# An antibody Fv against a PadR family transcriptional regulator

The surface covered by this antibody lay on a PadR family transcriptional regulator from a Hydrogenedentes bacterium. It combined a polar loop, the neighboring strands and a helical face bearing a proline, two arginines and a tryptophan. Structures and outcomes alike came from a predictive model, and binding was never measured.

Target sequence: MNDPDTFNIDNWSTQLRKGLVEFCILNMLSQQELYGYDLVKRLTAQPGLAIADGSVYPLLSRMRKVGLVVTRLEESPNGPARKYYALTPEGRRCWAMMNAHWDELARGIESLRGNGTQPGAGP

Starting Fv: VH: QVQLVESGGGVVQPGRSLRLSCAASGFTFSDYSMHWVRQAPGKGLEWVAVIWYIEDRKYYADSVKGRFTISRDNSKNTLYLQMNSLRAEDTAVYYCAREARESRYNYLGFDIWGQGTMVTVSS VL: DIQMTQSPSTLSASVGDRVTITCRASQSIRYLLAWYQQKPGKAPKLLIYKASTLQSGVPLRFSGSGSGTEFTLTISSLQPDDFATYYCQQLVPEYTFGQGTKVEIK

Residues are numbered sequentially along each chain. The prefixes H: and L: mark the antibody's heavy and light chains, and unprefixed residues belong to the target.

At the outset, CDR-H3 ran along the Gln31–Glu33 loop, CDR-H2 reached Val70 and Pro89, and the light chain covered the helix around Arg92 and Trp95. Each round altered the best design so far, the incumbent, and was judged against it.

## The Gln31–Glu33 loop and its surroundings

Round 1 combined H:Tyr53Ser with L:Arg30Glu, and predicted affinity decreased sharply. H:Tyr53 had hydrogen-bonded to Glu33, while L:Arg30 had lain against Trp95 and bonded to Asn99. Serine has much less reach than tyrosine, and glutamate reverses a charge near Asp103. Either could have mattered, but the variant could not be placed reliably on the target, so its contacts were unknown.

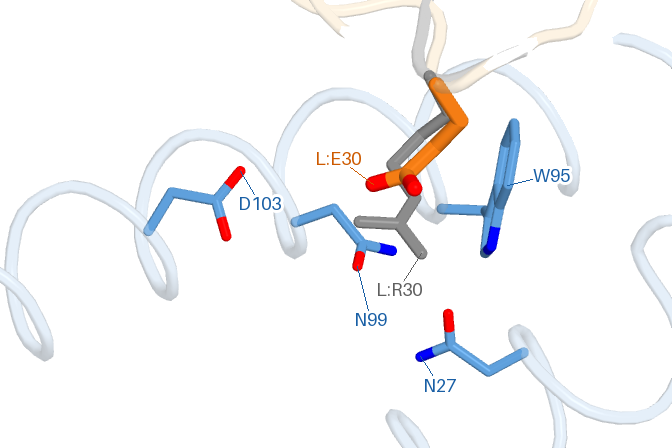
L:Arg30Glu, overlaid on the earlier pose near Trp95, Asn99 and Asp103, with the old side chain gray, the new one orange and target residues blue. The close-ups each come from a single predicted structure, whose polar contacts are dashed; some don't hold up in repeat predictions, and the text doesn't count them.

In round 2, H:Tyr59Asn, H:Asn106Lys and L:Val92Ile left predicted binding essentially unchanged. H:Asn59 only grazed Pro89, where the tyrosine had packed, and L:Ile92 kept Arg93 and Ala96 but lost Arg92. H:Lys106 retained the backbone hydrogen bond to Gln31 and added contact with Glu33, while H:Glu99 gained a salt bridge to Arg92. Gains and losses may have cancelled.

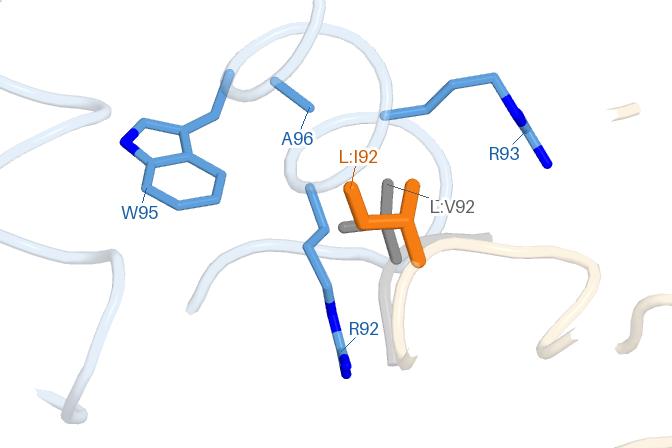
L:Val92Ile beside Arg92, Arg93, Trp95 and Ala96.

Round 3 introduced H:Asn106Leu alone, and the modelled interface improved. The backbone bond to Gln31 persisted, and leucine added packing against Gln32. A nonpolar side chain can cover the methylene groups of a glutamine without needing polar partners, which may explain the benefit. Elsewhere, H:Tyr107 gained contact with Gln31 and L:Arg30 paired with Asp103, although L:Val92 drew away from Arg92 and Ala96. This variant became the incumbent.

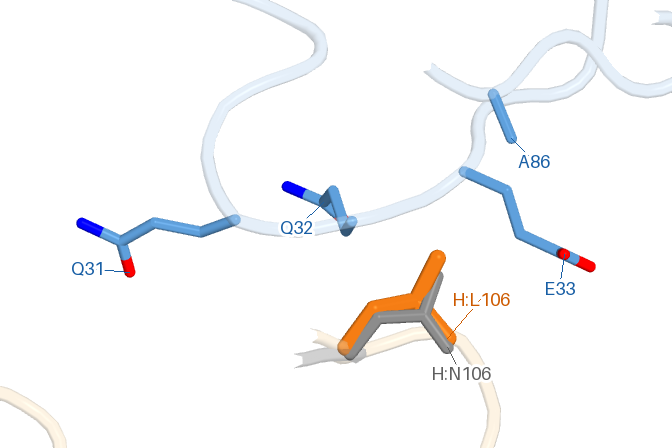
H:Asn106Leu with Gln31, Gln32, Glu33 and Ala86.

At the same position, H:Leu106Asp in round 4 was computed to be unfavorable. The backbone bond again survived, but the packing on Gln32 disappeared, as did a hydrogen bond from L:Lys50 to Gln31. Renewed CDR-L3 contacts with the helix did not compensate. A short, charged side chain near Glu33 was probably a poor cover for this loop, and leucine was retained.

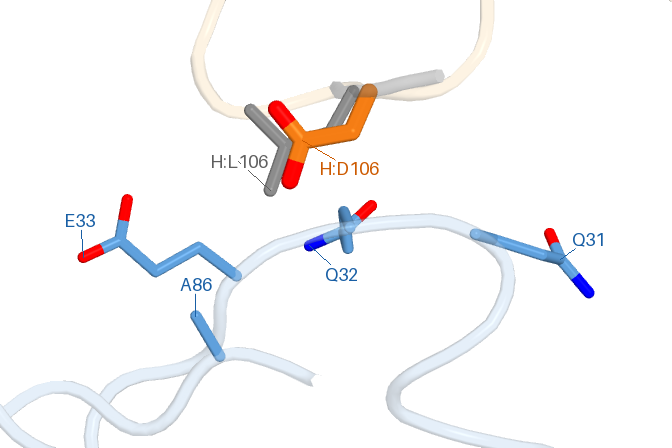
H:Leu106Asp with Gln31, Gln32, Glu33 and Ala86.

## The helical face around Arg92 and Trp95

L:Leu32Thr, in round 5, was predicted to impair binding. Leucine had rested on Arg92 and Trp95, whereas the shorter threonine touched Gln31 instead. Its neighbor L:Tyr31 lost its hold on Ser30 and Trp95, and H:Tyr107 lost a hydrogen bond to the Leu87 backbone. Although CDR-L3 gained some helix contacts, leucine's size and shape seemed better suited to this spot.

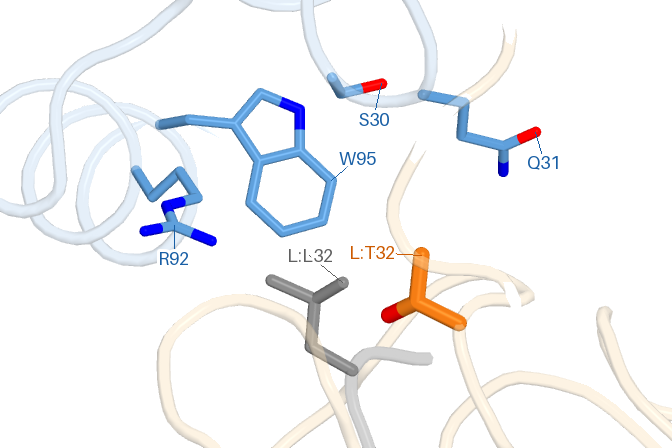
L:Leu32Thr among Ser30, Gln31, Arg92 and Trp95.

With H:Tyr107Trp and L:Pro93Trp together in round 6, predicted affinity increased. H:Trp107 kept the contacts with Ser30, Gln31 and Arg92, and traded the tyrosine's bond to the Leu87 backbone for packing on that residue. L:Trp93 extended the proline's coverage of Pro89 and Arg93 to Glu90. Nearby, L:Val92 replaced L:Leu32 against Arg92. Broad indole rings suit proline rings and the stems of long side chains, but neither substitution could be credited separately. Both entered the incumbent.

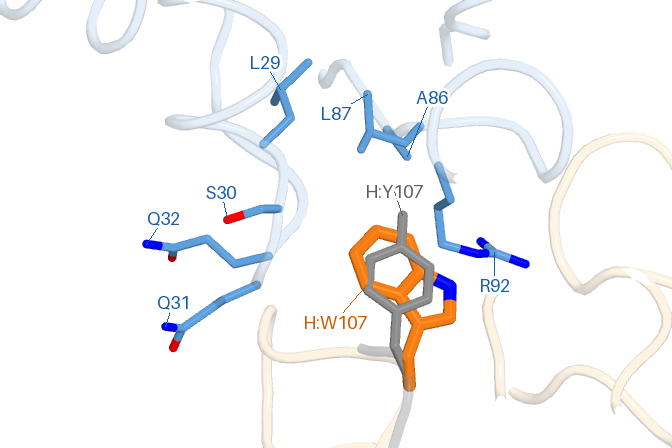
H:Tyr107Trp with Ser30, Gln31, Leu87 and Arg92.

Round 7 tested L:Ser28Pro, which made no appreciable difference to the prediction. Serine had only brushed Ala96 and Ala100, and proline settled against Ala100. So small a contact at the edge of the site apparently added little, and serine stayed.

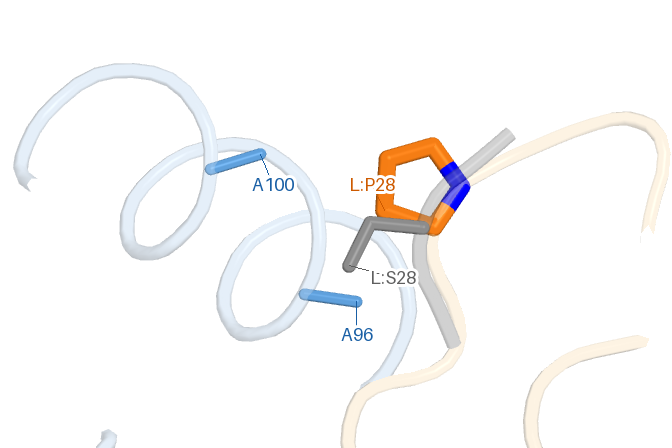
L:Ser28Pro next to Ala96 and Ala100.

After L:Val92Met in round 8, the antibody was predicted to bind much more weakly. Valine had packed against Arg92 and Arg93. Methionine left Arg93, reached Trp95 and Ala96, and bonded to Arg92 through its backbone. These contacts alone did not explain the loss. Since isoleucine had been tolerated alongside other changes, the position may prefer a compact, β-branched side chain to a long, flexible one.

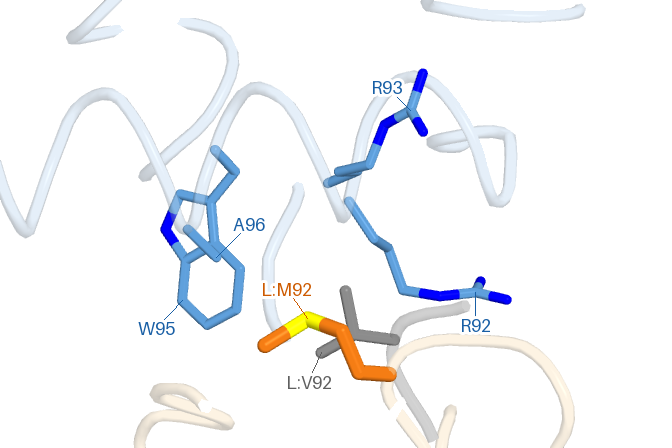
L:Val92Met beside Arg92, Arg93, Trp95 and Ala96.

Round 9 brought together H:Ile54Val, H:Arg101Asn and L:Leu32Phe, and the modelled interface deteriorated markedly. H:Val54 kept Val70 but no longer reached Arg72, and H:Asn101 gave up the salt bridge to Glu33 without finding another partner. L:Phe32 spread from Trp95 onto Ser30 and Gln31, while L:Tyr31 lost its bond to Ser30 and L:Arg30 shifted its helix contacts. The missing ion pair and crowding by the ring were both plausible causes, and the round could not separate them.

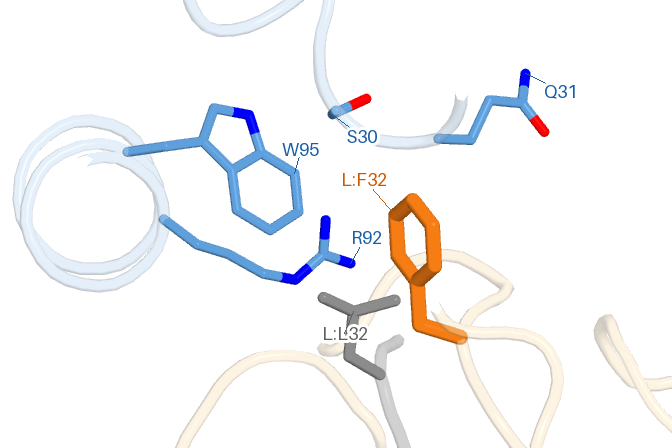
L:Leu32Phe among Ser30, Gln31, Arg92 and Trp95.

## Charged and aromatic contacts across the site

In round 10, H:Arg104Ser was computed to be roughly neutral. Arginine had formed salt bridges with Glu33 and Glu74 and both packed on and bonded to Tyr84, but it had also sat near the like charge of Arg72. Serine kept the backbone bond to Glu33 and added a hydrogen bond to Gln32. Relief of repulsion may have offset the lost ion pairs, which often contribute little when exposed to water. The incumbent kept its arginine.

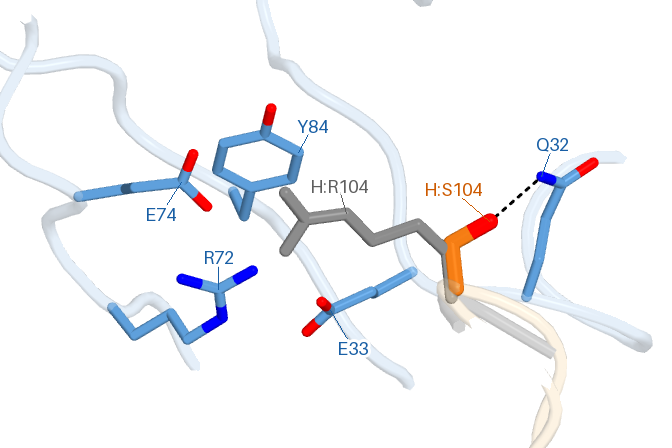
H:Arg104Ser with Gln32, Glu33, Arg72, Glu74 and Tyr84.

The round 11 set of L:Gln27Glu, L:Arg30Glu and L:Leu91Asn was predicted to impair binding severely. L:Glu27 gained a salt bridge to Arg93, and L:Asn91 preserved the backbone bond to Arg92. L:Glu30 still lay on Trp95, Ala96 and Asn99 but could not pair with Asp103. H:Tyr105 also slipped off Gln31, and H:Trp107 off Leu87. As in round 1, suspicion fell on an acid placed near Asp103, though L:Arg30Glu was not isolated in either case.

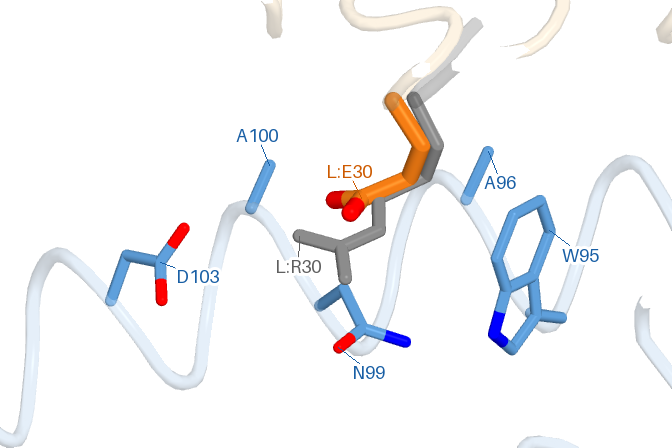
L:Arg30Glu near Trp95, Ala96, Asn99 and Asp103.

Round 12 combined H:Trp52Leu, L:Tyr31Phe and L:Tyr95Trp, giving a variant predicted to bind more tightly. H:Trp52 had covered Val70 and Leu87 through Pro89, whereas leucine scarcely met Pro89. L:Trp95 now packed on that proline, giving up the tyrosine's hydrogen bond to Arg92. L:Phe31 lost the bond to Ser30 but stayed on Gln31 and Trp95.

Along the strand, H:Ile54 gained contact with Thr71, and H:Glu55 touched Val70 and bonded to the Thr71 backbone. Moving bulk from the heavy chain to the light may have let CDR-H2 settle closer while keeping Pro89 covered. The individual contributions remained unresolved, and all three substitutions were carried forward.

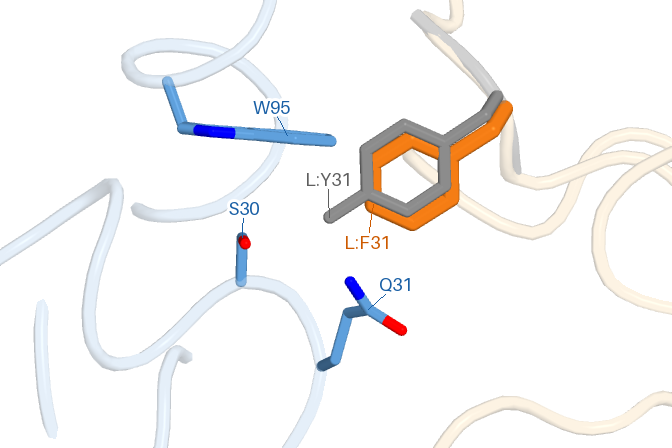
L:Tyr31Phe with Ser30, Gln31 and Trp95.

## The heavy-chain loops and their neighbors

Predicted affinity held about steady in round 13, with H:Tyr105Gln, H:Trp107Tyr and H:Phe110Leu. H:Gln105 replaced ring packing on Gln31 and Gln32 with a hydrogen bond to Gln32. H:Tyr107 exchanged packing on Leu87 for bonds to its backbone and to Arg92, and position H:110 made no lasting target contact in either form. Either aromatic residue thus seemed workable at H:107, and the incumbent stood.

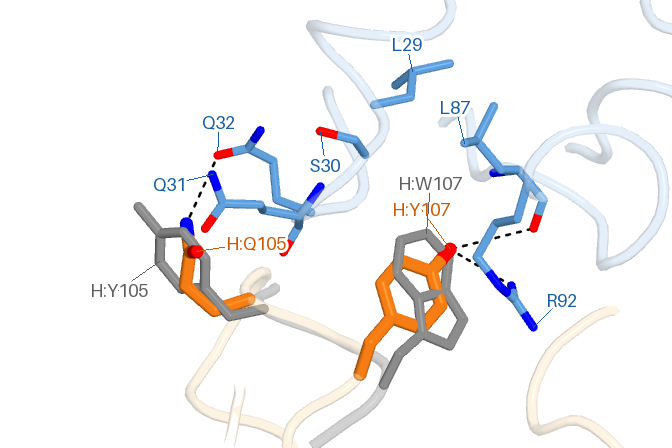
H:Trp107Tyr and H:Tyr105Gln with Ser30, Gln31, Gln32, Leu87 and Arg92.

Round 14, comprising H:Arg57Asn, L:Ile29Tyr and L:Leu91Phe, was computed to be strongly unfavorable. H:Arg57 had lain across Val70 and Thr88, while asparagine hardly reached Val70. L:Tyr29 lost the isoleucine's faint contact with Trp95, and L:Phe91 kept the backbone bond to Arg92. H:Tyr59 also parted from Glu90, and L:Trp93 from Pro89. Lost reach in CDR-H2, or distortion of the light-chain loops by bulkier rings, could have loosened this region.

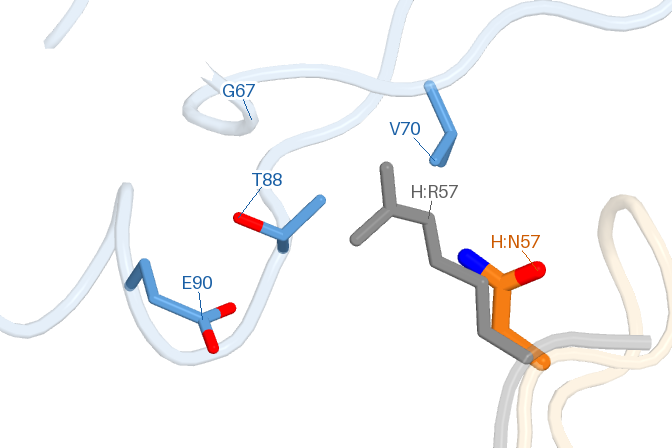
H:Arg57Asn near Gly67, Val70, Thr88 and Glu90.

The modelled interface was largely indifferent to H:Asp56Asn in round 15. Neither side chain engaged the target persistently, so removing the charge presumably had little to act on. Aspartate remained.

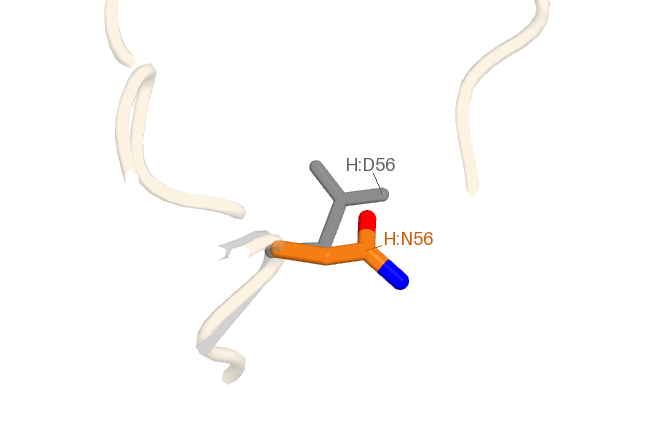
H:Asp56Asn, with no target residue close enough to be drawn.

In round 16, H:Tyr105Gln on its own left predicted affinity about where it was. Packing on Gln31 and Gln32 again gave way to a hydrogen bond with Gln32. This glutamine-rich surface appeared to accept an aromatic face or an amide partner about equally, and tyrosine was kept.

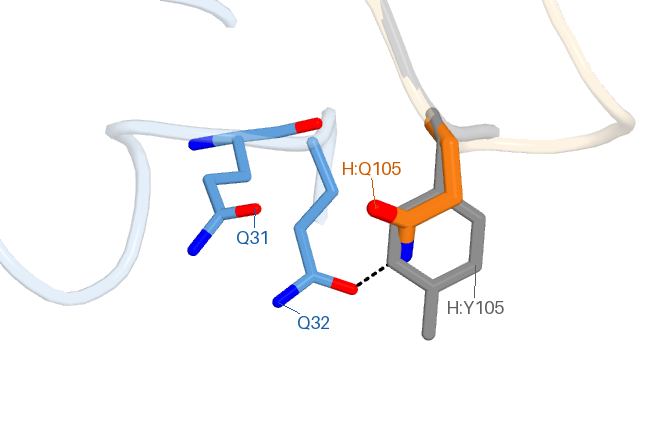
H:Tyr105Gln beside Gln31 and Gln32.

## The interface as a whole

The round 12 design was the best overall, with a confidently modelled interface, and was predicted to bind much more tightly than the starting Fv. It carried H:Trp52Leu, H:Asn106Leu, H:Tyr107Trp, L:Tyr31Phe, L:Pro93Trp and L:Tyr95Trp.

Final Fv: VH: QVQLVESGGGVVQPGRSLRLSCAASGFTFSDYSMHWVRQAPGKGLEWVAVILYIEDRKYYADSVKGRFTISRDNSKNTLYLQMNSLRAEDTAVYYCAREARESRYLWLGFDIWGQGTMVTVSS VL: DIQMTQSPSTLSASVGDRVTITCRASQSIRFLLAWYQQKPGKAPKLLIYKASTLQSGVPLRFSGSGSGTEFTLTISSLQPDDFATYYCQQLVWEWTFGQGTKVEIK

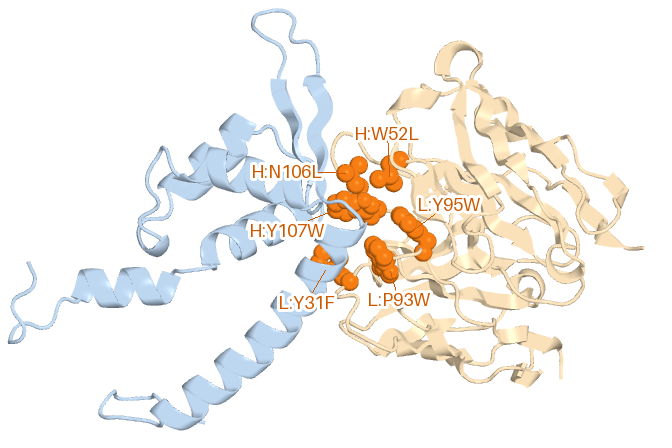
The whole final complex, with the target pale blue, the antibody pale orange and side chains that differ from the start as orange spheres.

Along the Gln31–Glu33 loop, the predictions favored backbone hydrogen bonds from H:104 and H:106, leucine at H:106, and an aromatic ring at H:107 spanning Ser30, Gln31 and Arg92. On the helix, they favored moderately sized aliphatic residues, with leucine at L:32 against Trp95 and valine at L:92 against Arg92 and Arg93. Tryptophans at L:93 and L:95 over Pro89, a smaller residue at H:52 and phenylalanine at L:31 were supported only in combination.

The best design also kept H:Tyr53 and H:Arg101 on Glu33, H:Ile54 and H:Arg57 on Val70, and L:Arg30 along the helix, though none was tested singly. There was more latitude at H:56, H:105, L:28 and the side chain of H:104. The predictions argued against aspartate at H:106, threonine at L:32 and methionine at L:92, and less certainly against an acid at L:30 or bulky rings at L:29, L:32 and L:91.